Target, the cell shape determination protein CcmA from Spirochaetia: MPVNMQMTVIGPTLNIVGEINADEKLIIEGKVSTKAINLPGHSFTVGLDAVVEGDVNCSTAIVLGQLKGNIKASKEIYIGEKGTVDGDIESPYIKIEPTGNLTGRMRH

Starting design, an 88-residue minibinder: NNNKKKLGIDSKSDLAVFVNYAVRRGGKLVGKKGLSKKLRAEVKAIKGLVEFLLDVIENTFDEDEPEIKKLKKLLEDILKKLEAKLAQ

This is the structural model for those sequences.
Amino acid sequence: MPVNMQMTVIGPTLNIVGEINADEKLIIEGKVSTKAINLPGHSFTVGLDAVVEGDVNCSTAIVLGQLKGNIKASKEIYIGEKGTVDGDIESPYIKIEPTGNLTGRMRH
Amino acid sequence: NNNKKKLGIDSKSDLAVFVNYAVRRGGKLVGKKGLSKKLRAEVKAIKGLVEFLLDVIENTFDEDEPEIKKLKKLLEDILKKLEAKLAQ
């Protein structure tokens, strides 16, 4: 079970100017400030404690923490309880839990 | 069963990543002492994700596949612990 769970954890002290481009799944548990996060075909998770800035392109996004930026997900976006997105979201399937927050437009 | 693509998540590897995140974070939360307002909110957030993933499995994946059965079992086990934590 260890290695088939390929994921990258980004800690709170990283300050990235520019963009993140990866061919792997990404889980952010800390703080990240970027212009863009590009994970074409891969999943993206904003963990409970995470604070993320940047526009996201991915297959599936799970937002449990805070995200400032737009999300374009080719498959689905899930915004959990107390998850927040300040920006526009676009995906064929979108689920926002009752206490989740979206400040922006929704397109699917 | 191939007609169950209602929720968009249809990758076993993505499902596995989400399940393992929910189980790992859920386990850490239920292991903490007490139930502060902050901890209750975190437990509820992970419980919501677990319930969402169970719904994804039911509507999108073949529950007879051994890999899917394993993931569902993990979700059901952590769900019980999260519910017990909230009942304190």
């Amino acid at each position: 079970m260890p290695v088939n769970m390929q994921m990258t954890v980004i800690g709170p002290t990283l300050n990235i100017v520019g963009e993140i481009n990866a061919d792997e799944k990404l889980i952010i548990e800390g703080k990240v400030s970027t212009k863009a996060i590009n994970l074409p075909g891969h999943s993206f998770t904003v963990g409970l404690d995470a604070v993320v800035e940047g526009d996201v392109n991915c297959s599936t996004a799970i937002v449990l923490g805070q995200l400032k930026g737009n999300i374009k997900a080719s498959k689905e976006i899930y915004i959990g309880e107390k998850g927040t997105v300040d920006g526009d979201i676009e995906s064929p399937y979108i689920k926002i839990e009752p206490t989740g927050n979206l400040t922006g437009r929704m397109r699917h | 069963n191939n007609n169950k693509k209602k929720l968009g998540i249809d990758s076993k590897s993505d499902l596995a990543v989400f399940v393992n995140y929910a189980v790992r974070r859920g386990g850490k939360l239920v292991g903490k002492k007490g139930l502060s307002k902050k901890l209750r909110a975190e437990v509820k957030a992970i419980k919501g994700l677990v319930e969402f993933l169970l719904d994804v499995i039911e509507n999108t994946f073949d529950e007879d596949e051994p890999e899917i059965k394993k993931l569902k079992k993990l979700l059901e086990d952590i769900l019980k612990k999260l519910e017990a934590k909230l009942a304190q």

The site lay across the target's strands, where Ile27, Ile62 and Tyr78 offered a largely hydrophobic surface among charged residues such as Lys25, Lys75 and Glu76. The binder met it with its N-terminal loop and first two helices. All structures and effects on binding were computed predictions, and none was measured.

## Mutant 1

The substitution p.Gly48Ala added a methyl group in helix 2, where the glycine backbone had hydrogen-bonded to target Tyr78. After this change, predicted affinity was higher, and the mutant became the reference, the design on which further substitutions were made. Ala48 rested against target Glu81 and Glu97, probably adding packing while steadying the helix.

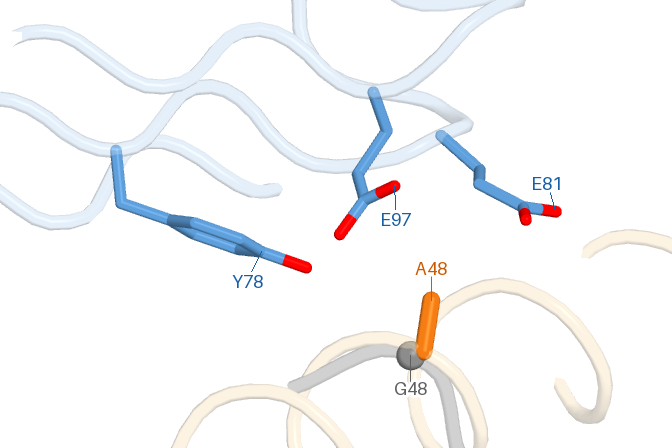
Substitution p.Gly48Ala, with the old residue gray, the new one orange, and target Tyr78, Glu81 and Glu97 blue. Each close-up shows one of several predicted models, with close polar atoms joined by dashes; the text counts only contacts that most of the models share.

## Mutant 2

The pair p.Lys6Trp + p.Ile9Tyr altered the loop, where Lys6 had grazed target Tyr93 and Ile9 had packed against target Thr60 and Glu76, its backbone bonding to the latter. The variant showed a large predicted loss of affinity. Trp6 reached target Glu76, but Tyr9 found no lasting contact, the binder shifted, and Gly8 also lost its backbone bond. Either bulky ring could have displaced the loop.

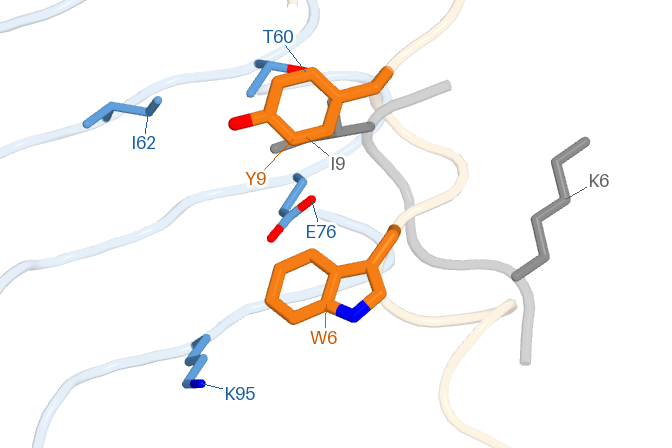
Substitutions p.Lys6Trp + p.Ile9Tyr with target Thr60, Ile62, Glu76 and Lys95.

## Mutant 3

In helix 1, p.Asp14Trp replaced a residue that formed a salt bridge with target Lys25 and a hydrogen bond with target Ser43. With this substitution, modelled binding went down sharply. The binder could not be placed reliably, suggesting that a large, uncharged ring suited this polar spot poorly.

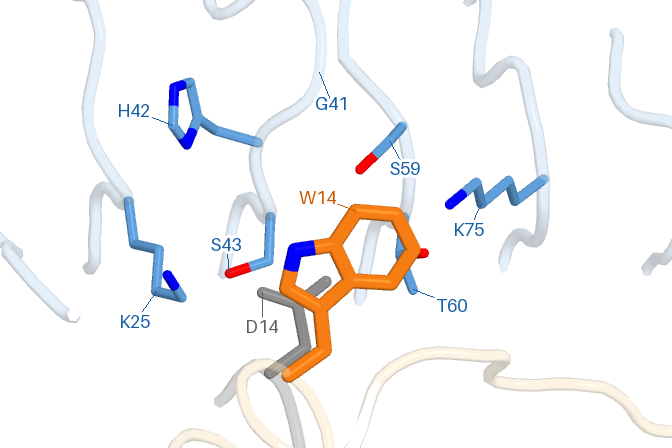
Substitution p.Asp14Trp with target residues including Lys25, Ser43 and Thr60.

## Mutant 4

Next door, p.Ser13Asp replaced a serine hydrogen-bonded to target Lys25. Afterwards, predicted affinity was about the same, and the reference stood. Asp13 only brushed that lysine, so the opposite charges apparently lacked the geometry for a salt bridge.

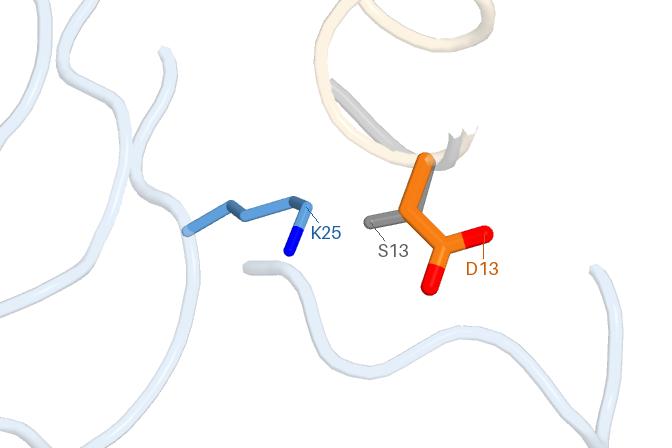
Substitution p.Ser13Asp with target Lys25.

## Mutant 5

The substitution p.Asp14Pro removed the carboxylate that engaged target Lys25 and Ser43. This variant lost predicted affinity. Pro14 made no consistent contact, and binder Val17 came away from target Met7 and Ile27. Proline may have distorted the helix, though the loss with tryptophan also pointed to a need for aspartate's polar bonds.

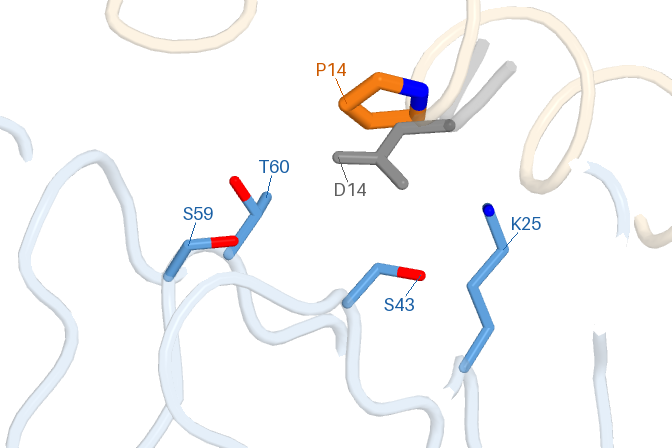
Substitution p.Asp14Pro with target Lys25, Ser43, Ser59 and Thr60.

## Mutant 6

In helix 2, p.Ile46Ser + p.Ala48Val changed an isoleucine lying against target Leu48 and the alanine beside target Glu81 and Glu97. With both in place, computed binding fell steeply. No dependable binding arrangement emerged. Serine may have removed hydrophobic packing, or branched valine may have crowded the interface; their effects were not separated.

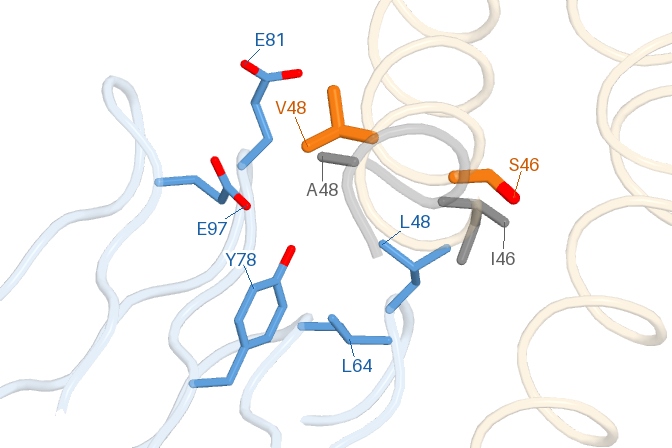
Substitutions p.Ile46Ser + p.Ala48Val with target residues including Leu48, Glu81 and Glu97.

## Mutant 7

Before p.Leu7Lys + p.Phe52Asn, the loop's Leu7 had skimmed target Glu76, while Phe52 in helix 2 covered target Glu76, Tyr78 and Lys95. After the substitutions, predicted affinity was lower. Lys7 grazed target Tyr93, and Asn52 still met target Tyr78 and Lys95, hydrogen-bonding to the latter. That bond may have been a poor trade for an aromatic surface, although Lys7 could also have contributed.

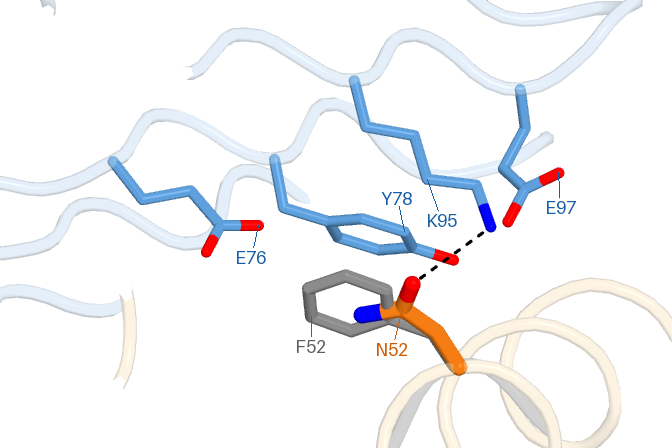
Substitution p.Phe52Asn with target Glu76, Tyr78, Lys95 and Glu97.

## Mutant 8

The substitution p.Ala48Asn put an amide where alanine touched target Glu81 and Glu97. The variant showed a loss in modelled affinity. Asn48 hydrogen-bonded to target Glu81, but helix 2 lost contacts with target Lys82 and Leu64. A small, helix-favoring residue seemed to seat this segment better.

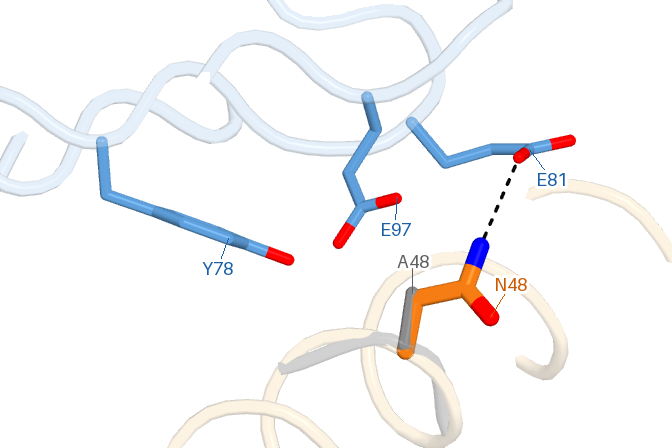
Substitution p.Ala48Asn with target Tyr78, Glu81 and Glu97.

## Mutant 9

In the loop, p.Gly8Ala changed a glycine whose backbone bonded to target Glu76. With alanine there, predicted binding went down. Ala8 kept the bond and met target Lys75 and Tyr93, but binder Ile9 stopped packing against target Glu76. The loop may have needed glycine's conformational freedom.

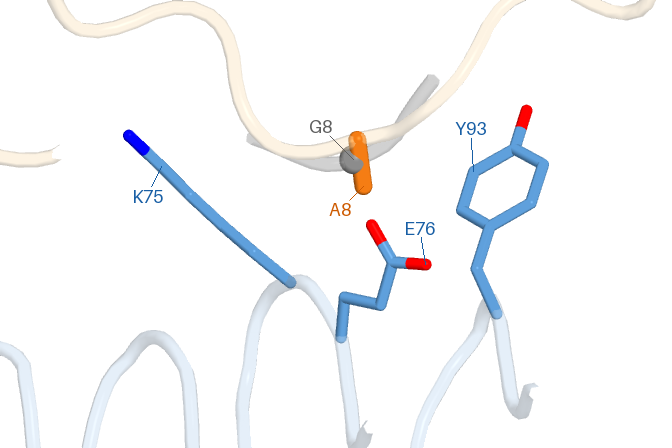
Substitution p.Gly8Ala with target Lys75, Glu76 and Tyr93.

## Mutant 10

The pair p.Ala41Tyr + p.Ile46Tyr enlarged two helix 2 residues, the first just reaching target Lys82 and the second resting on target Leu48. Afterwards, predicted affinity was much lower. Tyr41 packed against target Lys82, and Tyr46 against target Leu48 and Leu64. However, binder Tyr21 lost its hydrogen bond to the target's Leu48 backbone, and Val17 left target Ile27, suggesting that the added bulk unsettled helix 1.

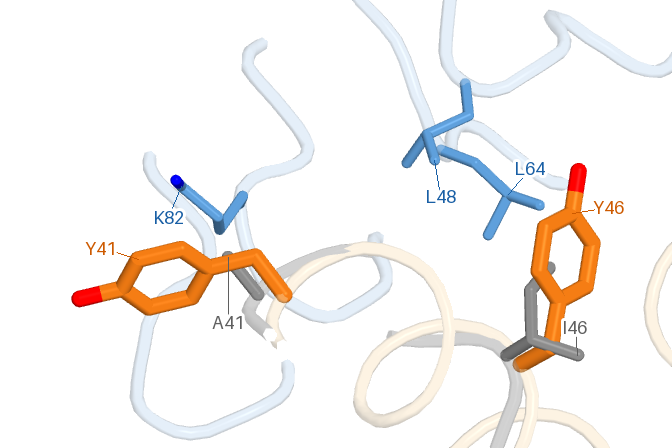
Substitutions p.Ala41Tyr + p.Ile46Tyr with target Leu48, Leu64 and Lys82.

## Mutant 11

The substitution p.Leu49Phe enlarged the helix 2 residue lying on target Ile62, Leu64 and Tyr78. This variant gained predicted affinity and became the reference, retaining Ala48. Phe49 touched the same residues, and its broader ring probably filled the hydrophobic patch more completely.

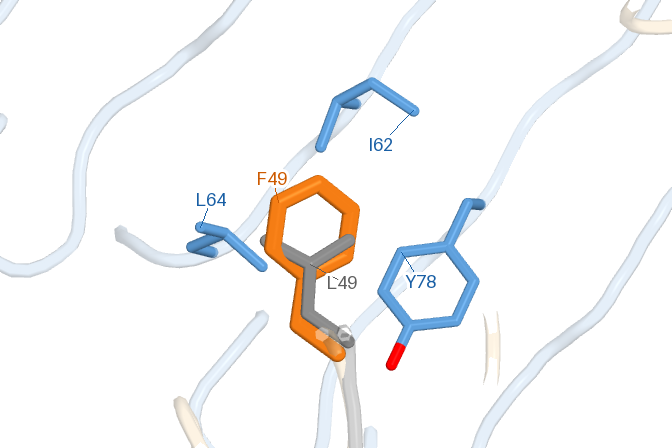
Substitution p.Leu49Phe with target Ile62, Leu64 and Tyr78.

## Mutant 12

In helix 1, p.Arg25Lys exchanged an arginine that leaned on target Leu48 and formed a salt bridge with target Asp49. With lysine there, modelled binding stayed about level, and the substitution was not kept. Both interactions survived, suggesting that either long, positive side chain could serve.

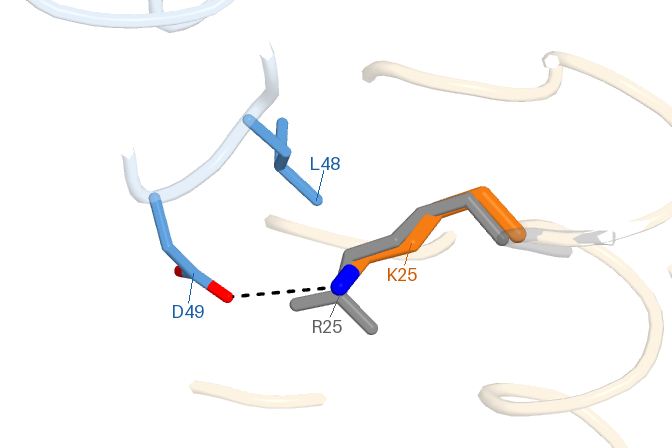
Substitution p.Arg25Lys with target Leu48 and Asp49.

## Mutant 13

The pair p.Leu7Met + p.Ser11Asp changed loop residues that had only brushed target Glu76 and Lys75, respectively. After these substitutions, predicted affinity was higher, and both entered the reference. Binder Met7 lightly touched target Glu76 and Tyr93, as Asp11 did target Lys25 and Lys75. Such faint contacts did not explain the gain. Attraction between aspartate and the lysines was plausible, but neither substitution was tested alone.

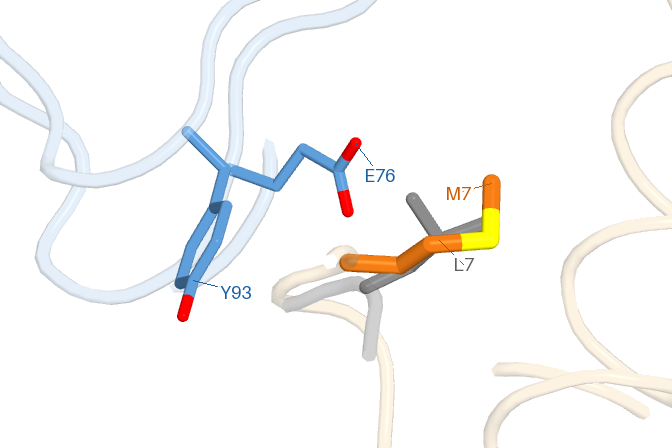
Substitution p.Leu7Met with target Glu76 and Tyr93.

## Mutant 14

The pair p.Arg25Asn + p.Phe52Val shortened the arginine contacting target Leu48 and Asp49 and the phenylalanine on target Tyr78 and Lys95. The variant showed a large loss in computed affinity. Asn25 had no stable partner, while Val52 kept both neighbors, and binder Ile9 and Val17 lost some packing. The missing salt bridge, the smaller hydrophobic surface or both may have been responsible.

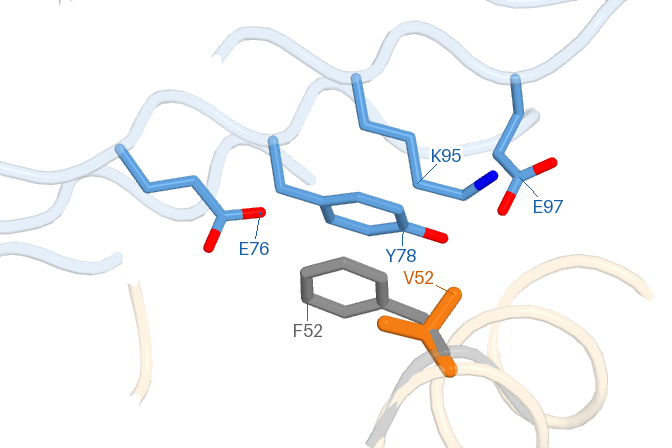
Substitution p.Phe52Val with target Glu76, Tyr78, Lys95 and Glu97.

## Mutant 15

In helix 1, p.Phe18Asp replaced the ring covering target Ser43, Thr60 and Ile62. With aspartate there, predicted binding dropped sharply. The binder's position became uncertain, probably because the substitution removed central packing and put a charge where it would be costly to bury.

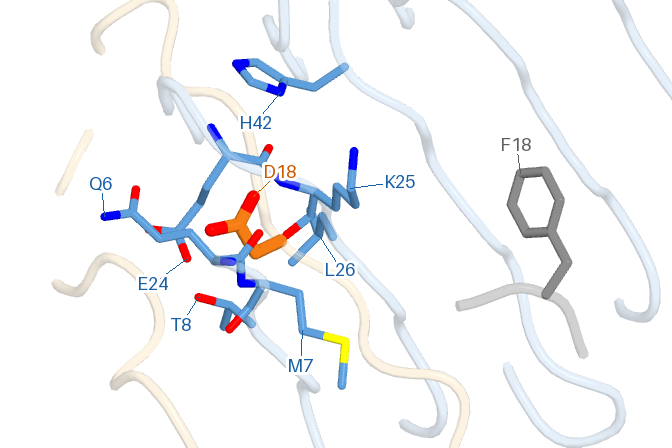
Substitution p.Phe18Asp, overlaid on the earlier design's pose, with target residues including Met7, Lys25 and His42.

## Mutant 16

In helix 3, p.Glu67Asp shortened a residue with no regular target contact. Afterwards, predicted affinity was essentially unchanged, and the reference stood. Asp67 likewise found no partner, consistent with a position outside the interface.

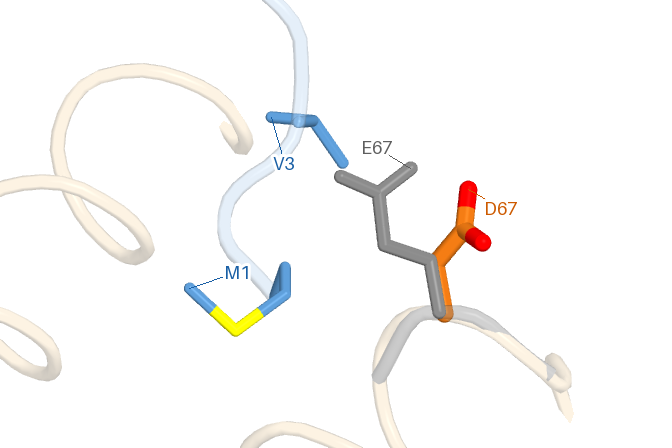
Substitution p.Glu67Asp with target Met1 and Val3.

## Mutant 17

The substitution p.Arg24Lys changed the helix 1 arginine paired with target Glu29. The variant showed no appreciable change in predicted affinity and was not carried forward. Lys24 did not maintain the salt bridge, which therefore seemed to contribute little.

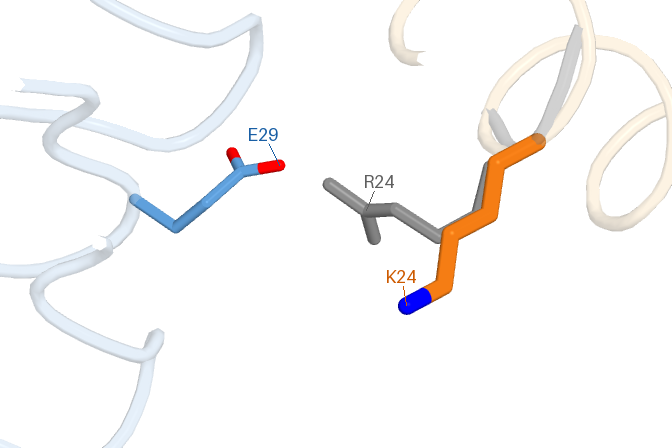
Substitution p.Arg24Lys with target Glu29.

## Mutant 18

The substitution p.Glu67Gly removed a helix 3 side chain that had no lasting hold on the target. With glycine there, modelled binding stayed roughly where it was, and the reference was retained. Gly67 made no steady contact either, and any added flexibility appeared tolerable.

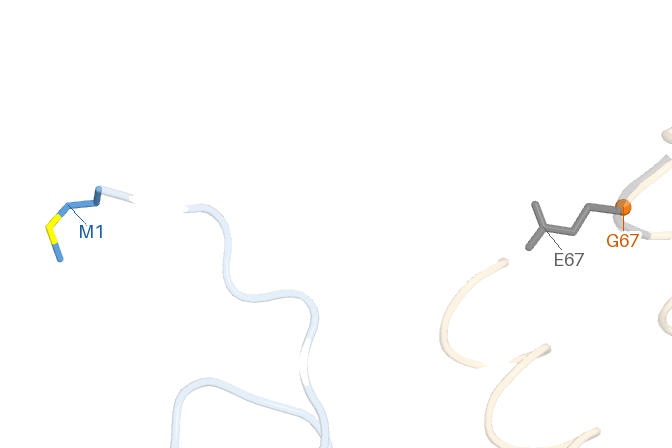
Substitution p.Glu67Gly with target Met1.

## The final design

The best design was mutant 13, carrying p.Leu7Met + p.Ser11Asp + p.Gly48Ala + p.Leu49Phe. It was predicted to bind far better than the start, with a confidently modelled interface.

Final sequence: NNNKKKMGIDDKSDLAVFVNYAVRRGGKLVGKKGLSKKLRAEVKAIKAFVEFLLDVIENTFDEDEPEIKKLKKLLEDILKKLEAKLAQ

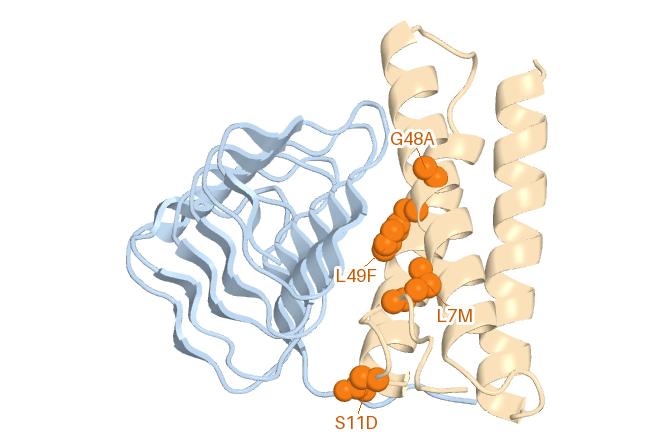
The final complex, with the target pale blue, the binder pale orange, and side chains differing from the start as orange spheres.

The predictions favored a hydrophobic center, with Phe18 and Phe49 around target Ile62. Val17, Tyr21, Ile46 and Phe52 extended that surface, although the first two were never varied and the others changed only in pairs. Position 48 did best with alanine, ahead of glycine and asparagine.

Around this center, the predictions favored Asp14 facing target Lys25 and Ser43, and arginine or lysine at position 25 facing target Asp49. In the loop they favored Gly8 and Ile9, whose backbones bonded to target Glu76, along with the binder's Met7 and Asp11 as a pair. Positions 13, 24 and 67 tolerated the substitutions tried.

The changes to avoid, by these predictions, were a negative charge at position 18, loss of Asp14, and the paired substitutions that shrank Ile46 or Phe52 or put large rings at positions 6 and 9 or 41 and 46. New contacts did not improve predicted binding when they came at the expense of the packing around them.